# Nanobody variants against a DUF1993 domain-containing protein

Target, a DUF1993 domain-containing protein: MTISLYDLSVPTFLQTSRAIGNVLDRAVQYCGEAGANPDDFVEVRLFDDMAPFHFQIEALKNHSVWGLKTVKTGAFTPPPLVGPMPFSDLQAIVRQAIADLEALTPDEVNSWSGKDLEIDVFRPLDPANASTSKWGPQRLAFTPETYLLTYSLPNFYFHVVTAYNILRAQGMPIGKGDYEGTLRSKPA

Starting nanobody, numbered sequentially along its chain: EVQLVESGGGVVQPGGSLRLSCAASGFSVSFSILYWYRQAAGIERELIASIFVLGLASYVDSVKGRFTISRDNSENTMYLQMNSLRAEDTGLYYCAALVFYSTGNNVDVEKYWGQGTLVTVSS

Folding the sequences together gives this model.
Amino acid sequence: MTISLYDLSVPTFLQTSRAIGNVLDRAVQYCGEAGANPDDFVEVRLFDDMAPFHFQIEALKNHSVWGLKTVKTGAFTPPPLVGPMPFSDLQAIVRQAIADLEALTPDEVNSWSGKDLEIDVFRPLDPANASTSKWGPQRLAFTPETYLLTYSLPNFYFHVVTAYNILRAQGMPIGKGDYEGTLRSKPA
Amino acid sequence: EVQLVESGGGVVQPGGSLRLSCAASGFSVSFSILYWYRQAAGIERELIASIFVLGLASYVDSVKGRFTISRDNSENTMYLQMNSLRAEDTGLYYCAALVFYSTGNNVDVEKYWGQGTLVTVSS
């Protein structure tokens, strides 16, 4: 049994993008119950040297939608980061990522399989000393499958779970099941 | 058993100060969203202050700059410091906590209430 390029990517990104969309909606609801403004969470960081909440949400789209566009075109060219914005605009980014993923078809995505790609990815320039190295573009060879599985998906999950954890650390009553979302189980 | 017990209410003159305490048992205040509400006679209970786990606090406009919500994790207690009190601050003050248990998989959530402490602001 083999998994197609479509099946490993689009529904995988959709599951978690939909789940985090629901988490953001619940965060707004709990802010309302607490008399709090959701915009106060936009610049919150999990730790001082980690990127803020708004960056985590922009990265969701850049590693999902723009990961797939990268394997289509051979180059990673997402739009520039916007930066801080109202929480409702972050919710809109997630909704747009879902819509863009839903527009992709199995036939189109599966037609990209079998390419040899060389892609610039942002990595430590001195990997032997990664903890102290500057970062920059590294030109690496991939297939669409290995690019998505080893670069896009790990980055996507890192940023989405960081967004989840920023909210959870504030005491938002969300759990791991909210992050998992709806599983792709077989019908009973 | 989860309990919240308010204390520190009383009679105070306009412009005075009062500090309410809310002692918690059966859960840790350090992991909960905490609230203060008040209820004047004949009116619905009003949220006046809240504080998230890492210290983000919110206030209704009528108390901003006069009231401060806080917690002391070592005493498992939350507080409401009330300064520059006015007659319209008179009412029953309730603490509340959003208590949840997480195993990483699921969240069981319940809001618990204290019984209330009376604050009267009068000459």

Every structure and binding outcome here is computed rather than measured.

1. The first variant is I33L+V53L+L56D+F100R. In the starting nanobody, I33, V53 and F100 gather around target G171, while L56 rests on target D40 and F41. It would seem that these substitutions leave predicted affinity far lower, with no reliable pose. Placing like charges near target D40 and R168 may contribute, but the four effects cannot be separated.

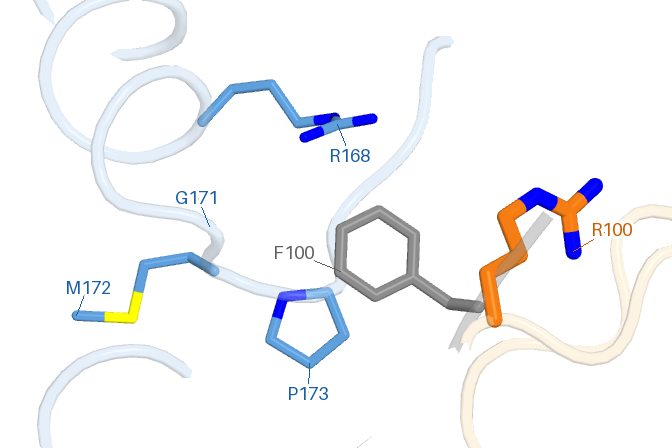
F100R overlaid on the earlier pose, with the old side chain gray, the new one orange, and target R168, G171, M172 and P173 blue. In every panel, a dashed line is a polar contact in that particular model; the text goes by what most predictions agree on, which may be fewer bonds.

2. S102E changes a CDR3 serine with no steady target contact. Carrying it, the binder forms a stronger predicted interaction than the starting design. The glutamate makes a salt bridge with target R168, and binder N105 gains a hydrogen bond to target E180. Charge pairing probably helps, and this variant becomes the current lead.

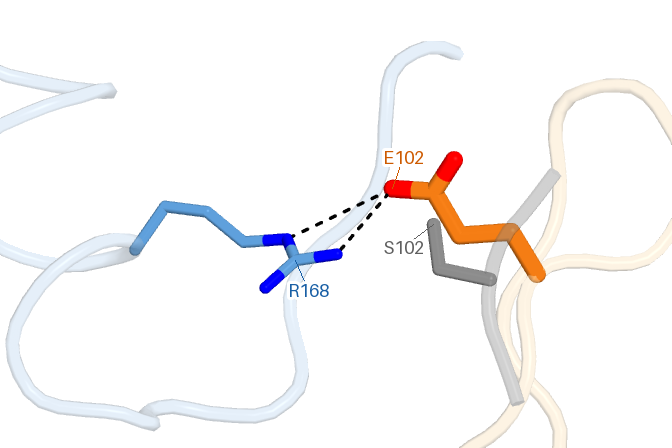
S102E beside target R168.

3. V53A+S58G+E102F+V109S alters residues that touch target Q170 and G171, A36, R168, and P173, respectively. Here's the takeaway: predicted binding deteriorates sharply. No convincing complex emerges, perhaps because the salt bridge disappears just as three contacting side chains shrink.

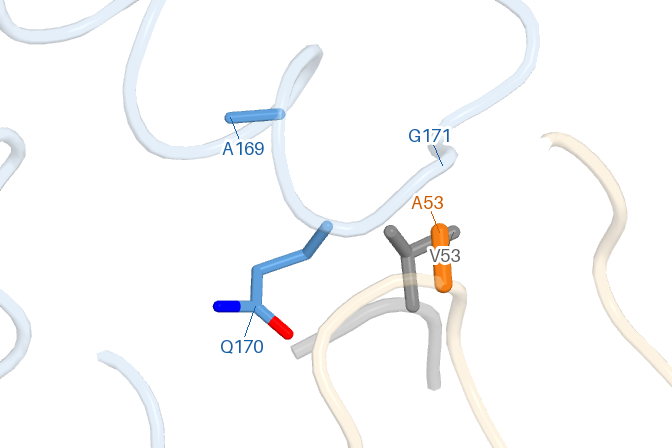
V53A with target A169, Q170 and G171.

4. F100K replaces a CDR3 ring lying against target R168, G171, M172 and P173. It would seem that F100K leaves modelled affinity lower. The lysine keeps only the packing against P173 and brings its positive charge close to R168, suggesting repulsion in this setting.

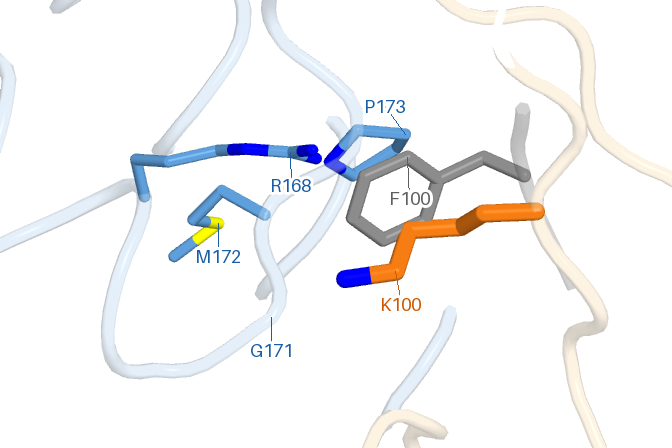
F100K with target R168, G171, M172 and P173.

5. L56I reshapes the CDR2 side chain resting on target D40 and F41. With it, the binder forms an interaction predicted to be stronger than the current lead's, and the substitution is kept. Isoleucine touches the same two residues, so the contacts alone do not explain the gain. Its branching may simply fit better.

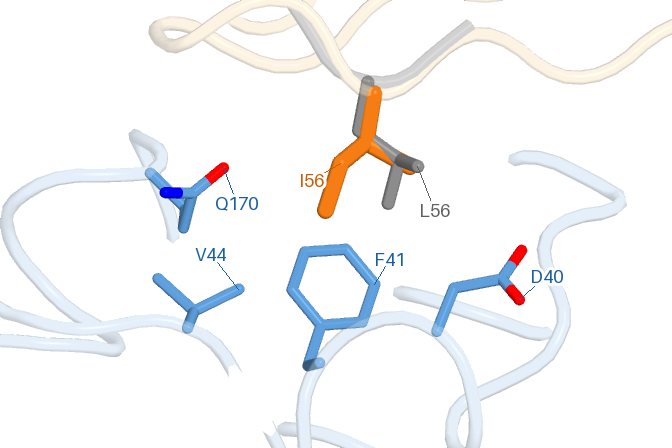
L56I with target D40, F41, V44 and Q170.

6. Next is S50F+I56V+E102Y+V107I. Binder S50 hydrogen-bonds to the backbone of target A34, while the others meet target D40 and F41, R168, and P173 and I174. The takeaway: computed binding deteriorates greatly, leaving no dependable pose. Phenylalanine cannot make serine's hydrogen bond, nor tyrosine the salt bridge, and either loss could matter.

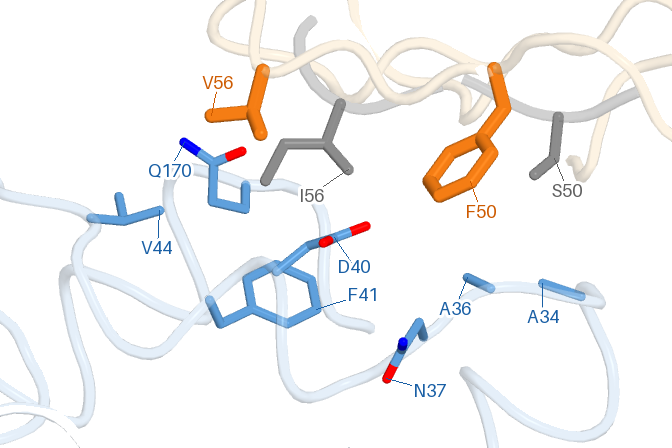
I56V and S50F with target residues including A34, D40 and F41.

7. F52V shrinks a CDR2 ring that reaches target C31, A34, A36, F41, Q170 and M172. It would seem to leave predicted affinity much lower, and the binder can no longer be placed with confidence. Valine is probably too short to bridge the two target segments that the ring spans.

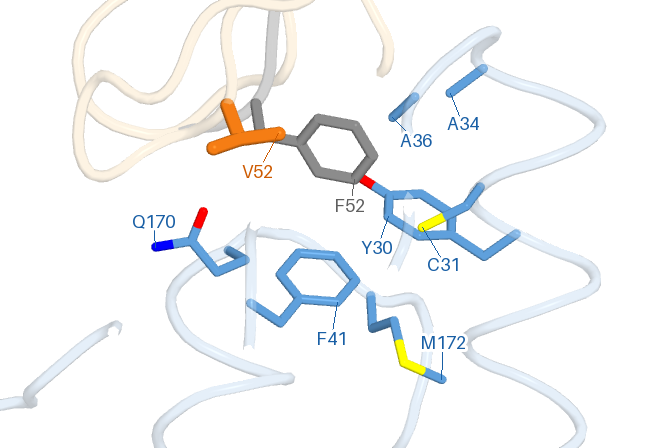
F52V with target C31, A34, A36, F41, Q170 and M172.

8. I56R puts a positive charge where isoleucine contacts target D40 and F41. Carrying I56R, the binder forms a far weaker modelled interaction than the current lead, without a trustworthy pose. Arginine could in principle pair with D40, but compact hydrophobic packing against F41 appears to matter more.

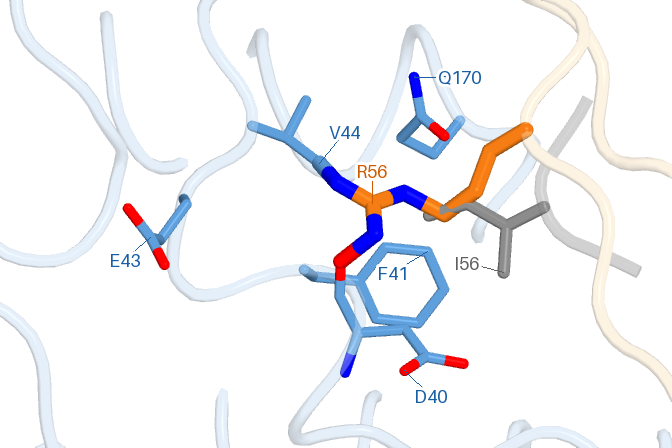
I56R with target D40, F41, E43 and V44.

9. L54Y introduces a ring where a CDR2 leucine touches target A169 and Q170. Here's the takeaway for L54Y: predicted binding deteriorates. Tyrosine keeps both neighbors, but binder V53 loses contact with target G171, and binder F100 with target M172. The rigid ring may nudge the loops out of place.

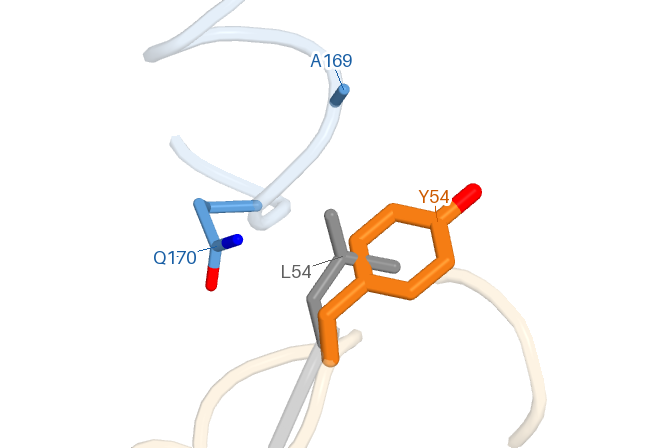
L54Y with target A169 and Q170.

10. L54K replaces the same leucine, again beside target A169 and Q170. It would seem that L54K leaves computed affinity higher, and it joins the current lead. The contact partners are unchanged, so the cause is uncertain. A flexible lysine might preserve the packing while keeping its charged tip in water.

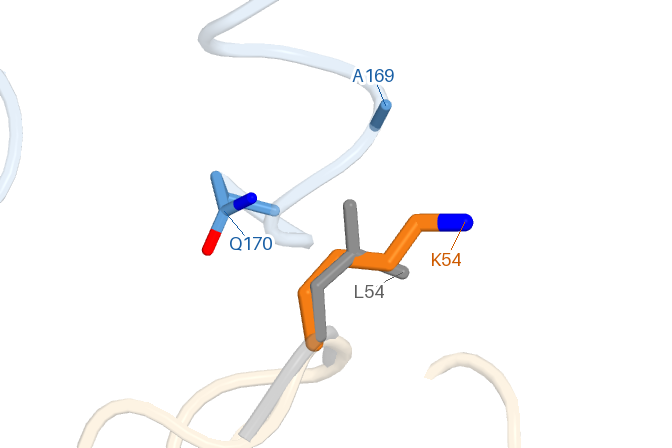
L54K with target A169 and Q170.

11. I33H+I56Y+L98V+N105H changes the residues lying against target G171, D40 and F41, and P173, plus an asparagine hydrogen-bonded to target G177 and E180. With these, the binder's predicted interaction is much weaker than the current lead's. No clear pose results. Rings at binder positions 33 and 56 may crowd the interface, though neither is tested alone.

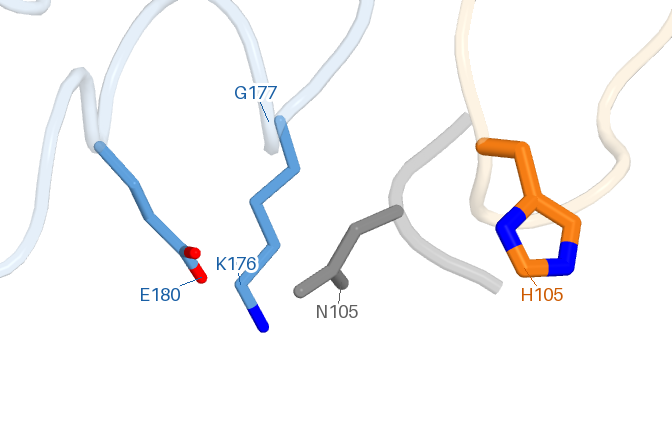
N105H overlaid on the earlier pose, with target K176, G177 and E180.

12. I33L moves a branch on the CDR1 side chain that covers target G171. The takeaway here: modelled binding deteriorates. Leucine still reaches G171, but binder L98 loses touch with target P173. Glycine lets a partner approach the backbone closely, so a small change in shape here may shift nearby packing.

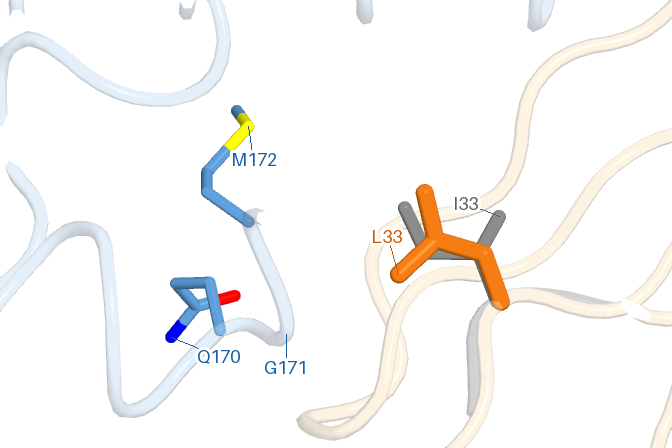
I33L with target Q170, G171 and M172.

13. I33V+F52L+S58N+F100L alters contacts with target G171 and A36 and replaces two rings, F52 by target F41 and M172, and F100 by target R168 and P173. It would seem that the set leaves predicted affinity far lower, with no credible complex. Losing the F52 ring is a plausible cause given F52V, although the other substitutions may contribute.

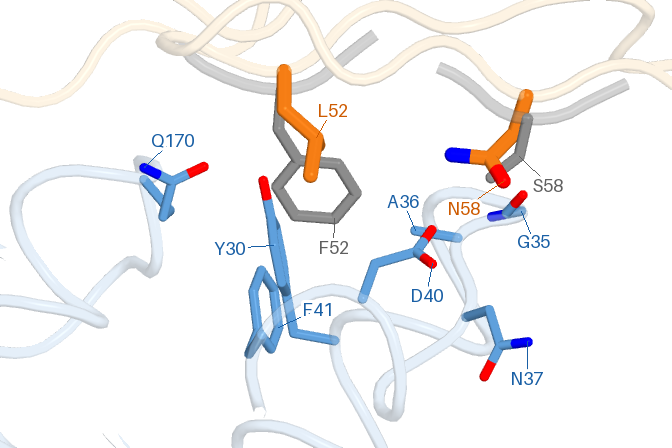
F52L and S58N with target residues including A36, F41 and Q170.

14. F100S swaps the ring against target R168, G171 and P173 for a small polar group. Carrying F100S, the binder forms a predicted interaction that roughly matches the current lead's, and the lead stays as it is. Serine retains only the P173 contact, which suggests that the ring's other contacts add little.

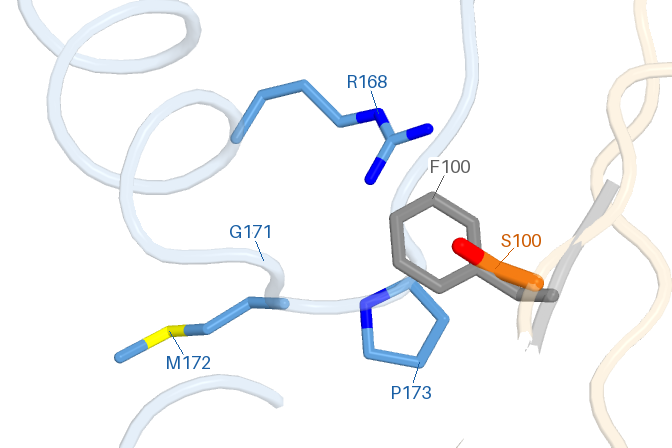
F100S with target R168, G171, M172 and P173.

15. F100I offers a branched hydrophobic side chain to the same patch of target R168, G171 and P173. Here's the takeaway: computed binding holds about steady, and F100 stays. Isoleucine touches R168 and P173, another sign that this position does not need an aromatic ring.

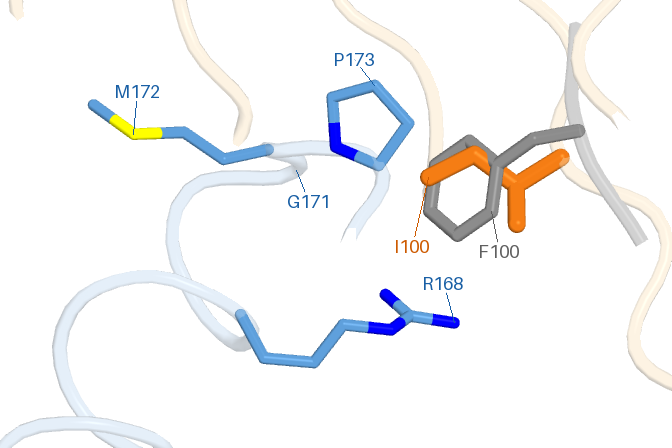
F100I with target R168, G171, M172 and P173.

16. F31T+K54R+F100K+V109A spans all three CDRs. Binder F31 has no steady contact, K54 touches target A169 and Q170, and F100 and V109 share target P173. It would seem that the combination leaves predicted affinity higher, and all four are carried forward. T31 grazes target G171, while R54 and A109 keep their predecessors' partners. K100 lies against target R168 and P173 and hydrogen-bonds to the G171 backbone. That bond may explain why a lysine that was unfavorable alone is accommodated here, but no single substitution can take the credit.

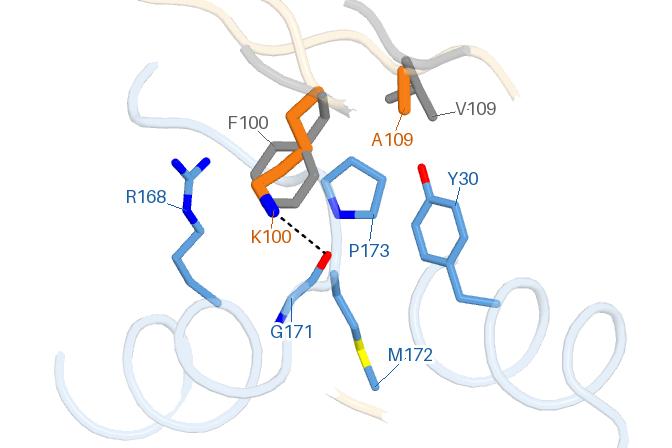
F100K and V109A with target Y30, R168, G171, M172 and P173.

17. T31P+I33Y+V53I+R54L changes residues lining target A169 to G171, including V53, whose backbone hydrogen-bonds to that of target Q170. Carrying these, the binder forms a far weaker modelled interaction than the current lead. The pose is too uncertain to read, though larger side chains at positions 33 and 53 may not fit around target G171.

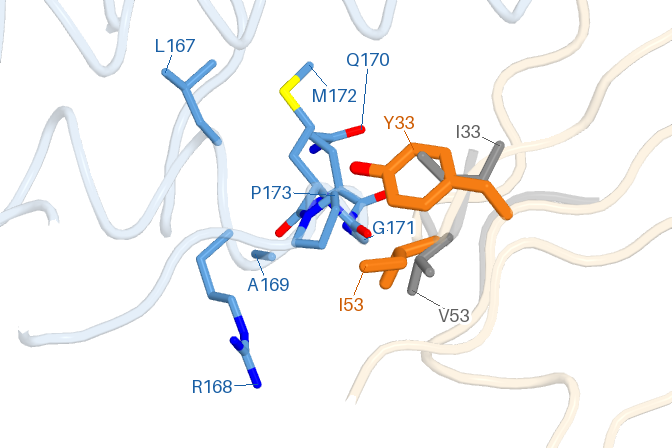
I33Y and V53I overlaid on the earlier pose, with target L167 through P173.

18. N105T changes a CDR3 residue that now only brushes target G175, K176 and G177. The takeaway for N105T: predicted binding holds roughly steady, and the substitution is not kept. Threonine skims K176 and G177, so this side chain probably contributes little.

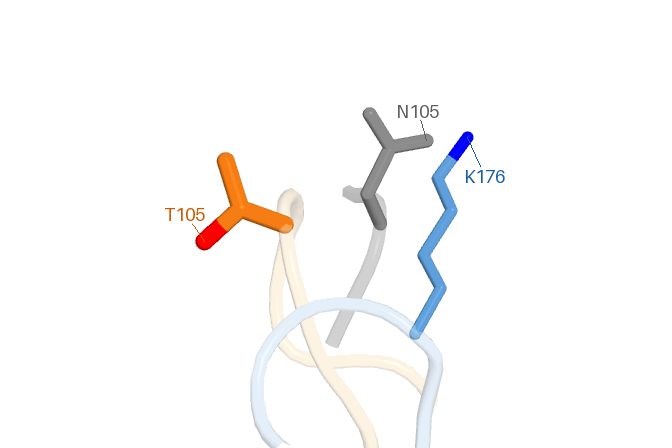
N105T beside target K176.

The best design overall is variant 16, which is predicted to bind far better than the start and differs from it by F31T+L54R+L56I+F100K+S102E+V109A.

Its sequence: EVQLVESGGGVVQPGGSLRLSCAASGFSVSTSILYWYRQAAGIERELIASIFVRGIASYVDSVKGRFTISRDNSENTMYLQMNSLRAEDTGLYYCAALVKYETGNNVDAEKYWGQGTLVTVSS

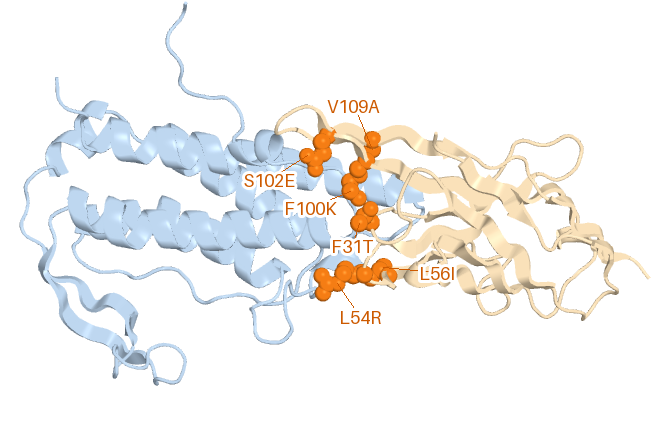
The final complex, with the target pale blue, the binder pale orange, and side chains that differ from the start as orange spheres.

So what does this target want? The predictions favor a close-fitting CDR2, with the F52 ring bridging target A34, A36 and F41 to Q170 and M172, and a compact isoleucine at 56 against target D40 and F41. Binder S50 and V53 add hydrogen bonds to the target backbone, while position 54 does well with a long, flexible, positive side chain. In CDR1, isoleucine at 33 suits target G171 better than leucine.

In CDR3, binder L98, K100, V107 and A109 surround target P173. Position 100 tolerates small or hydrophobic residues, with lysine favored only alongside other substitutions. Glutamate is favored at 102, although its salt bridge to target R168 is not among the final modelled contacts.

The predictions argue against valine at 52, arginine at 56 and tyrosine at 54. They also call for caution when changing several contacting residues at once, since most such variants lose much of their predicted binding.